Nanobody design against a Planctomycetota ferredoxin–NAD(P)+ reductase

The target was ferredoxin–NAD(P)+ reductase (naphthalene dioxygenase/salicylate 5-hydroxylase ferredoxin-specific) from unclassified Planctomycetota, possibly a single domain of it.

Target sequence: MPKITFEPTGMSYDVAAGTSYLEFCQDNEVPHDFGCTVGSCGTCRCVVAAAPGAVNEISDDERDTVEMATDFDGARLGCQLVIKGDVSIRPVD

Starting nanobody, numbered sequentially along the chain: QVQLVESGGGVVQAGGSLRLSCAASGSTDNIYSTAWYRQAPGNVRRLVAAILSSGRVLNYEDSVRGRFTISRDNAENTVSLQMNSLKPEDTAIYYCNVYYRDLGRGRWRDSWGQGTQVTVSS

Co-folded model of the target and the binder:
Amino acid sequence: MPKITFEPTGMSYDVAAGTSYLEFCQDNEVPHDFGCTVGSCGTCRCVVAAAPGAVNEISDDERDTVEMATDFDGARLGCQLVIKGDVSIRPVD
Amino acid sequence: QVQLVESGGGVVQAGGSLRLSCAASGSTDNIYSTAWYRQAPGNVRRLVAAILSSGRVLNYEDSVRGRFTISRDNAENTVSLQMNSLKPEDTAIYYCNVYYRDLGRGRWRDSWGQGTQVTVSS
Repeated sequence: MPKITFEPTGMSYDVAAGTSYLEFCQDNEVPHDFGCTVGSCGTCRCVVAAAPGAVNEISDDERDTVEMATDFDGARLGCQLVIKGDVSIRPVD
Repeated sequence: QVQLVESGGGVVQAGGSLRLSCAASGSTDNIYSTAWYRQAPGNVRRLVAAILSSGRVLNYEDSVRGRFTISRDNAENTVSLQMNSLKPEDTAIYYCNVYYRDLGRGRWRDSWGQGTQVTVSS
């Protein structure tokens, strides 16, 4: 099963492939900030460490939003993540 | 918001013990978790142990399990790492980190201490 590690606490969770990261955080009370939840505000921005294919591909709309919100290369929006394999996630400023 | 001071580092022979302390001050009511990390020269900073503000231990790195104990003193707002049976491989700078809700900014944040050196000689 895919494993999500939330880096600020080091906690790991086994999830089903195809799990929405947003819903996972809501269900497990993970302390990750979310705002608009539709990918327009950048509040849920994070760095994802994962092998290729472990998360869904970034869309053009998400890329535009995340690039306006942060200078971290390869950052994602947590509200747009679909988990397919093992990942480690850290929210960023 | 939250300030951290680490203490207790030093030089010790293999097999010895040290106790690290992390004292938190400031807006400590909103601390979610406290963790110890360590960074050996030339390596990334890695989690050693973590504990919830409730006192529930979240994790230990496999290499320290059974030798290190993380604990919380609620009266002093301190988190300690008791390190027993120390090995040269434990040599690193040890950092305290808290993850907390920053009410002024309305978001989750962390704070780091300055680090304390632990050196284990063979």

All structures and outcomes below are a model's predictions, plausible but untested by experiment.

1. The first swap, p.Asp110Trp in CDR3, was predicted to be deleterious, and the starting design remained the baseline. The binder's Asp110 had formed a salt bridge with target Arg90, whereas the tryptophan variant could not be placed reliably on the target. Either the missing charge or the added bulk may have been responsible.

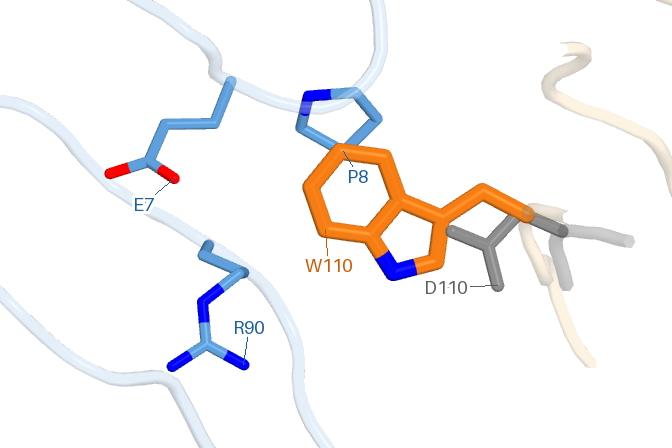
The p.Asp110Trp swap with target Glu7, Pro8 and Arg90; close-ups show old side chains in gray, new ones in orange and target residues in blue. These views use one predicted model apiece and draw its polar contacts as dashes; the text counts only contacts that most of the models share.

2. With p.Gly106Ser, also in CDR3, predicted binding was essentially unchanged, and the swap was not kept. Glycine and serine each only grazed target Asp33, so the small polar side chain apparently had little to add or disturb.

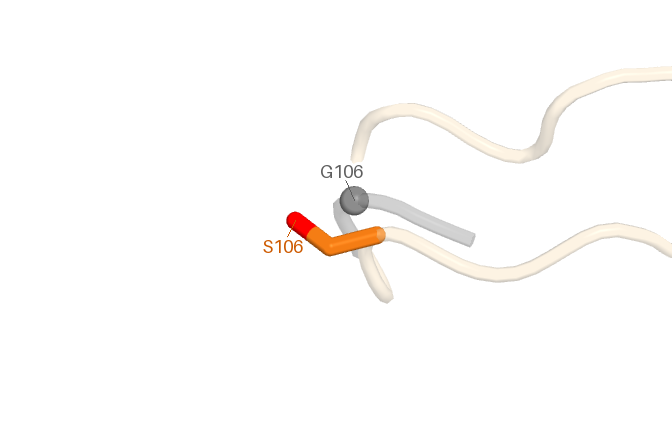
The p.Gly106Ser swap, with no target residue near enough to be drawn.

3. The CDR1 swap p.Tyr32Asp was inferior by the score and was dropped. The binder's tyrosine had rested against target Thr9 and Pro31; with aspartate, the model found no dependable binding arrangement. An aromatic ring offers a broad face to a proline ring or a threonine methyl, which a short, charged side chain probably could not replace.

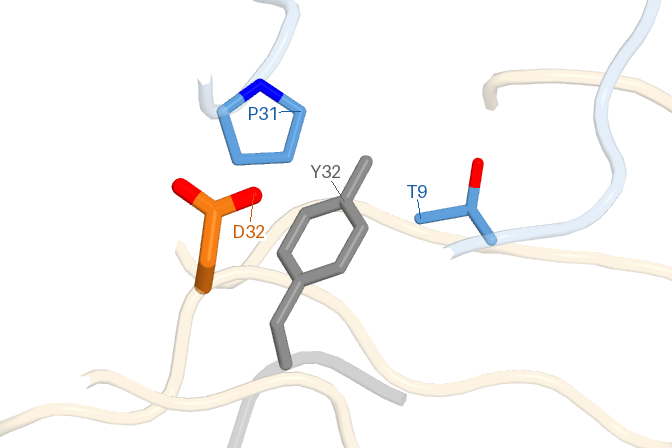
The p.Tyr32Asp swap with target Thr9 and Pro31.

4. Predicted binding was reduced by p.Trp108Asn in CDR3, so the baseline stood. The binder's Trp108 had lain along the target loop of Pro31, His32 and Asp33, with a backbone hydrogen bond to Asp33. The asparagine variant's position was uncertain. Asparagine can make the same backbone bond in principle, which suggested that the large indole ring was what held this segment in place.

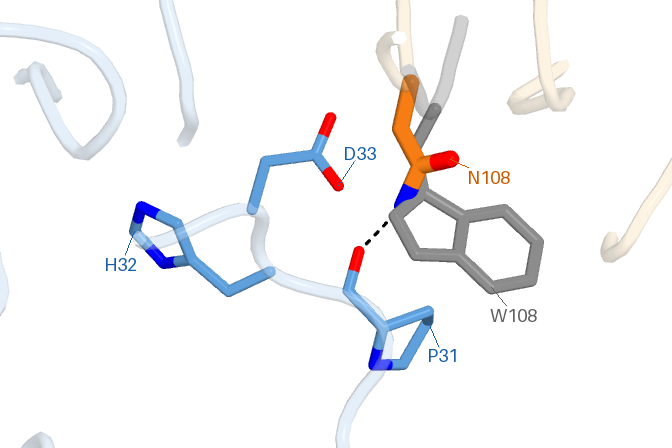
The p.Trp108Asn swap with target Pro31, His32 and Asp33.

5. In CDR2, p.Leu58Pro was predicted to be beneficial and became the baseline. Leucine had contacted target Thr9 and Met11, while proline kept only Met11. Elsewhere, binder Ser33 gained a hydrogen bond to the backbone of target Pro8 and a contact with Thr9. Binder Tyr37, in the framework, shifted its hydrogen bond from the backbone of target Glu7 to the side chain, and binder Asn59 lost its bond to the backbone of target Gly10. The benefit may therefore have come from a reseating of the surrounding interface.

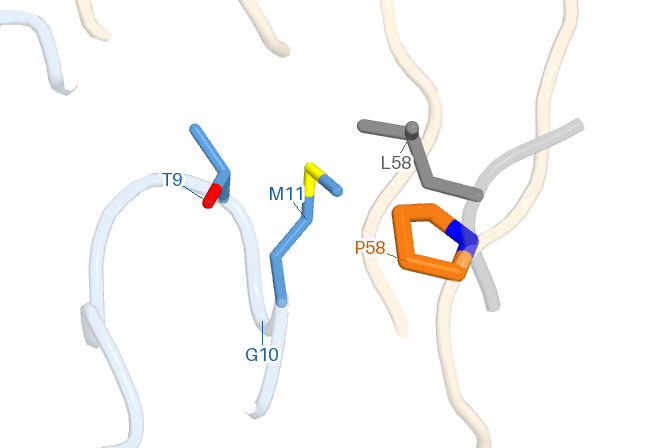
The p.Leu58Pro swap with target Thr9, Gly10 and Met11.

6. Another CDR2 swap, p.Leu52Glu, was predicted to be neutral and was not adopted. Leucine had packed against target Thr9, whereas glutamate only brushed Thr9 and Met11, and binder Ser33 also lost its Thr9 contact. However, binder Tyr37 and Trp112 now met target Arg90, and binder Arg109 formed a salt bridge with target Asp93. These losses and gains may have cancelled out.

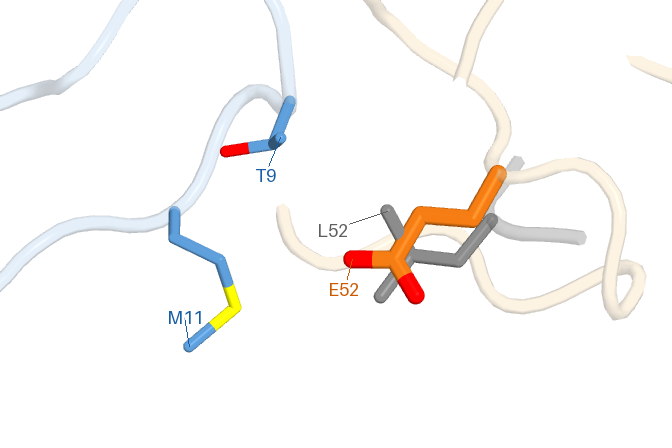
The p.Leu52Glu swap with target Thr9 and Met11.

7. With p.Tyr99Gln in CDR3, predicted binding was sharply reduced, and the swap was discarded. The binder's tyrosine had packed against target Phe6, Pro8 and Pro31 and hydrogen-bonded to the Pro31 backbone. No reliable complex emerged with glutamine. Since glutamine can also donate a hydrogen bond, the likelier loss was the aromatic surface against this nonpolar cluster.

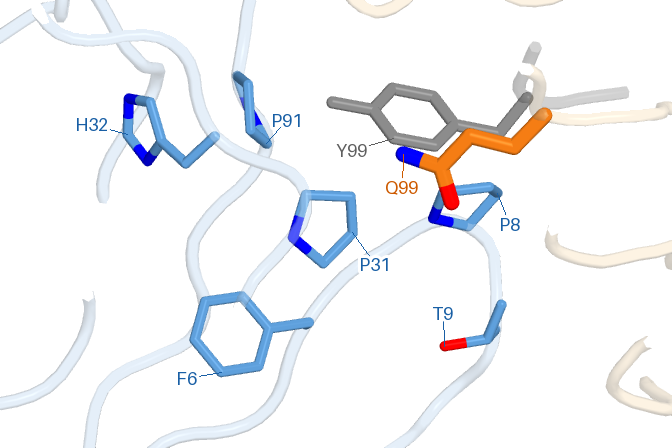
The p.Tyr99Gln swap with target Phe6, Pro8, Thr9, Pro31, His32 and Pro91.

8. At the same position, p.Tyr99Asp was far inferior by the score, leaving the baseline as it was. Again the model could not settle on a binding arrangement. Aspartate lacks the ring, and burying its charge beside the target's phenylalanine and prolines would be expected to cost favorable interactions with water.

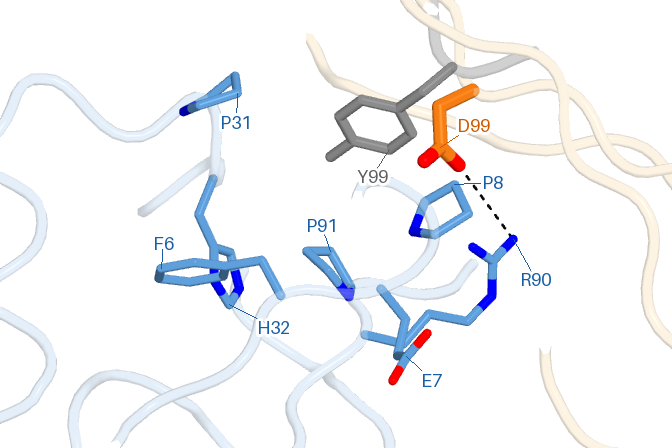
The p.Tyr99Asp swap with target Phe6, Glu7, Pro8, Pro31, His32, Arg90 and Pro91.

9. This round combined p.Ser33Leu in CDR1 with p.Gly106Arg and p.Arg109Gly in CDR3. The set was predicted to be strongly deleterious and was not kept. Binder Ser33 had bonded to the backbone of target Pro8 and contacted Thr9, while binder Gly106 and Arg109 had only skimmed target Asp33 and Asp93, respectively. The variant had no trustworthy placement. Losing the serine hydroxyl was a plausible cause, but no single swap could be assigned the blame.

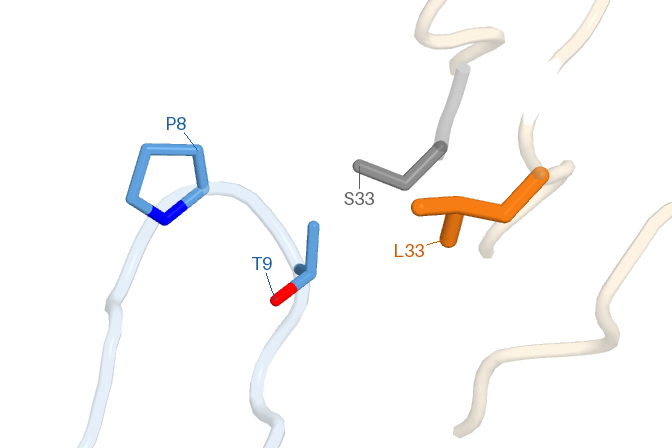
The p.Ser33Leu swap with target Pro8 and Thr9.

10. Predicted binding was greatly reduced by p.Pro58Ile, so proline stayed. It had rested on target Met11, and with isoleucine the whole arrangement became uncertain. Leucine had been accommodated here in the starting design, so side-chain shape or backbone preference probably mattered more than hydrophobicity alone.

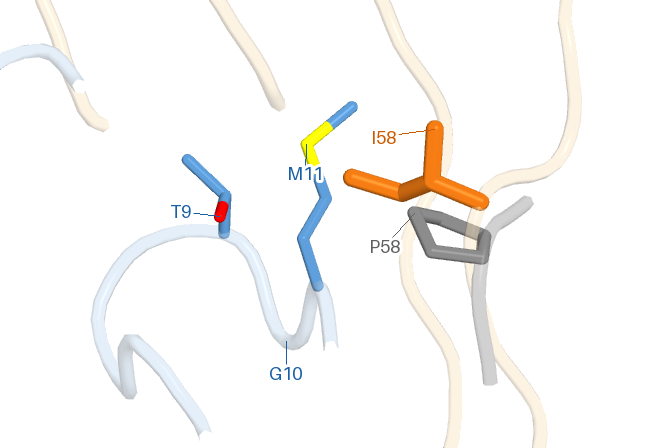
The p.Pro58Ile swap with target Thr9, Gly10 and Met11.

11. Together, p.Leu52His, p.Trp108Arg and p.Asp110Glu were far inferior by the score, and none was carried forward. In the baseline, binder Leu52 contacted target Thr9, binder Trp108 covered target Pro31 to Asp33, and binder Asp110 now made only marginal contact with target Arg90. The variant could not be positioned with confidence. Removal of the tryptophan was a reasonable suspect after round 4, although the other swaps may have contributed.

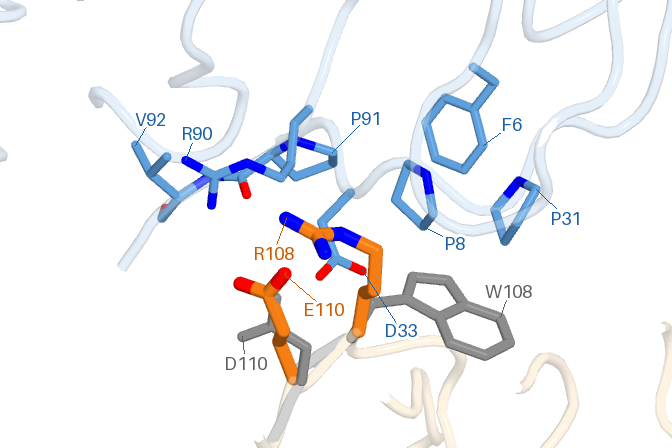
The p.Trp108Arg and p.Asp110Glu swaps laid onto the baseline's pose, with target Phe6, Pro8, Pro31, Asp33, Arg90, Pro91 and Val92.

12. The single swap p.Ser33Gln was predicted to be deleterious and was set aside. Glutamine still touched target Thr9, but it bonded to the Thr9 backbone, whereas serine had bonded to that of Pro8. Binder Leu47 and Tyr99 gained contacts with target Gly10 and Thr9, respectively. Binder Tyr37, however, lost both its hydrogen bond and its packing with target Glu7, and binder Ala50 lost contact with Thr9. The longer side chain seemed to shift the interface into a poorer fit.

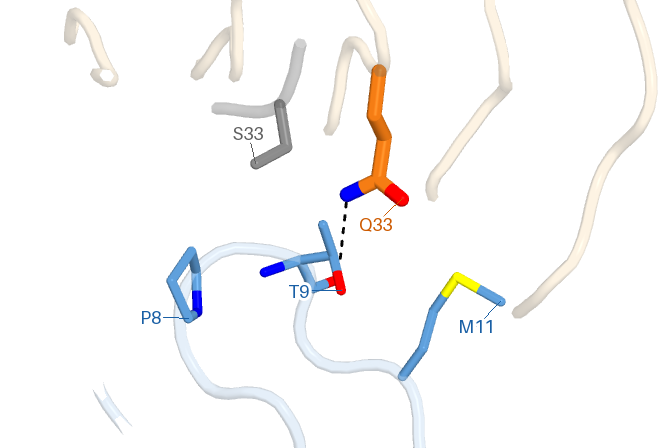
The p.Ser33Gln swap with target Pro8, Thr9 and Met11.

13. Three CDR2 swaps came together: p.Ser54Asn, p.Pro58Thr and p.Asn59Leu. Predicted binding was improved, and all three entered the baseline. Binder position 54 had no stable target contact before or after. Thr58 kept proline's contact with target Met11, added one with Gly10 and hydrogen-bonded to the Thr9 backbone. Binder Leu59 packed against target Gly10, which asparagine had only grazed, while binder Ala50 lost its contact with target Thr9. Glycine leaves the backbone accessible, so closer coverage there could have helped, but the credit belonged to the set as a whole.

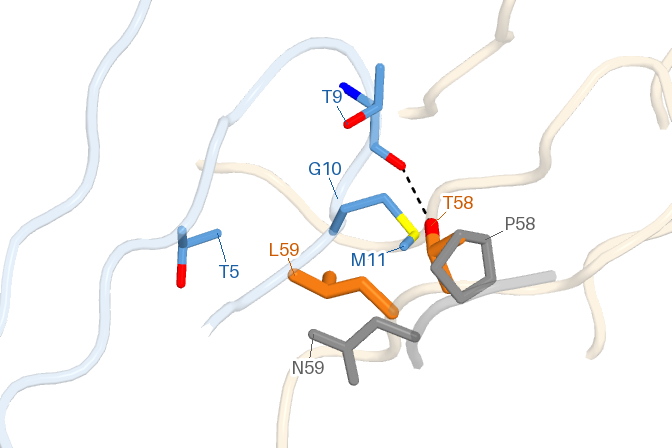
The p.Pro58Thr and p.Asn59Leu swaps with target Thr5, Thr9, Gly10 and Met11.

14. On this baseline, p.Gly106Ser was again predicted to be neutral, and glycine was retained. Both residues made only glancing contact with target Asp33. The neighboring binder Arg107 gained a salt bridge with target Asp93, with no evident overall benefit.

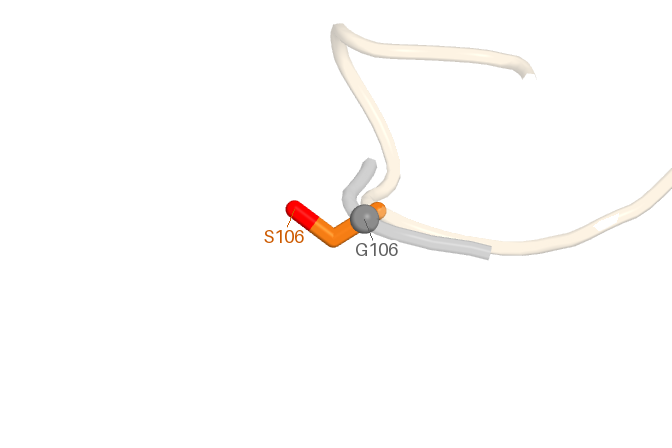
The p.Gly106Ser swap, with no target residue within drawing range.

15. The swap p.Thr58Ile was predicted to be strongly deleterious, so threonine stayed. Isoleucine packed against target Thr9 and Met11 but lacked threonine's Gly10 contact and its bond to the Thr9 backbone. Binder Ser33 lost contact with target Thr9, and a salt bridge gained between binder Arg107 and target Asp93 did not compensate. Both side chains are beta-branched, so the difference probably lay in threonine's smaller size and its hydroxyl. Proline had outperformed isoleucine without a hydroxyl, which pointed to compactness as a common factor.

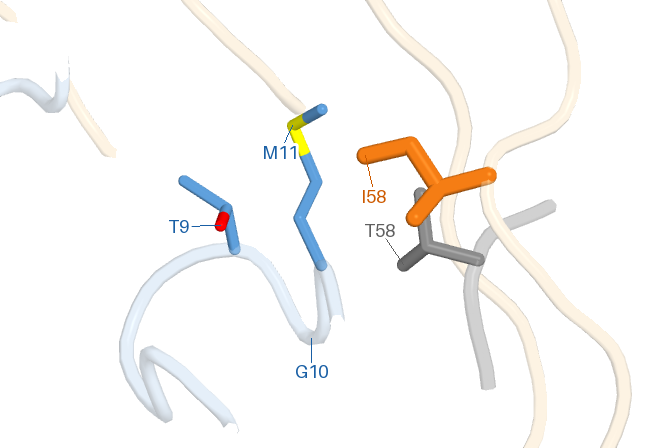
The p.Thr58Ile swap with target Thr9, Gly10 and Met11.

16. With p.Tyr99Trp, the design was superior by the score, and the swap was kept. Tryptophan preserved the packing against target Phe6, Pro8 and Pro31 and the hydrogen bond to the Pro31 backbone, and it also reached target Pro91. The larger ring system probably covered more of the nonpolar cluster while still supplying a donor, in keeping with rounds 7 and 8.

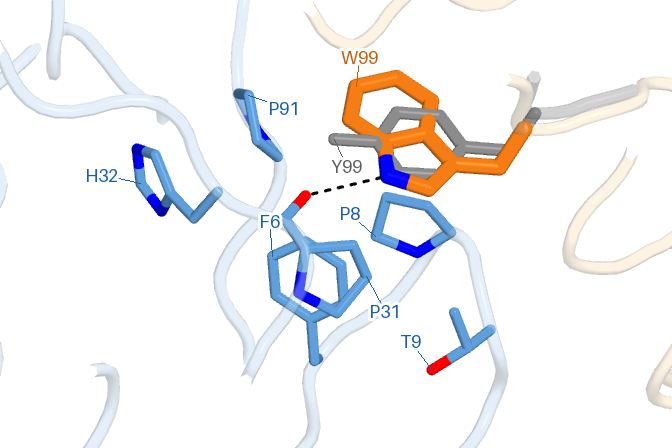
The p.Tyr99Trp swap with target Phe6, Pro8, Thr9, Pro31, His32 and Pro91.

That design was the best overall, with a confidently modelled interface and predicted binding greatly improved over the start. It carried p.Ser54Asn, p.Leu58Thr, p.Asn59Leu and p.Tyr99Trp.

Final sequence: QVQLVESGGGVVQAGGSLRLSCAASGSTDNIYSTAWYRQAPGNVRRLVAAILSNGRVTLYEDSVRGRFTISRDNAENTVSLQMNSLKPEDTAIYYCNVWYRDLGRGRWRDSWGQGTQVTVSS

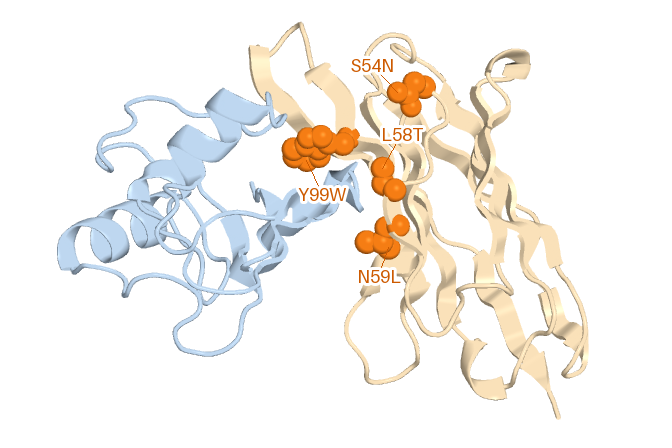
The final complex, with the target in pale blue, the binder in pale orange and side chains that differ from the start as orange spheres.

For this target, the predictions favored aromatic side chains against a proline-rich surface. Binder position 99 did best with tryptophan, which covered target Phe6, Pro8, Pro31 and Pro91 and bonded to the Pro31 backbone. Binder Tyr32, on target Thr9 and Pro31, and binder Trp108, along target Pro31 to Asp33, were also worth keeping.

Along the target's Glu7 to Met11 stretch, the model preferred compact side chains, especially those reaching the backbone: serine at binder position 33 and threonine at 58, the latter alongside Leu59 over target Gly10. Binder Tyr37 held target Glu7, and binder Leu52 and Arg56 rested on target Met11.

Binder Arg101 and Arg107 paired with target Asp33 and Asp93, although Arg107 lay near the like-charged target Arg45 and its bridge came and went without tracking the outcome. Binder positions 52 and 106 tolerated glutamate and serine, respectively. The predictions argued against smaller polar or charged replacements for binder aromatics 32, 99 and 108, and against glutamine at 33, isoleucine at 58 and tryptophan at 110.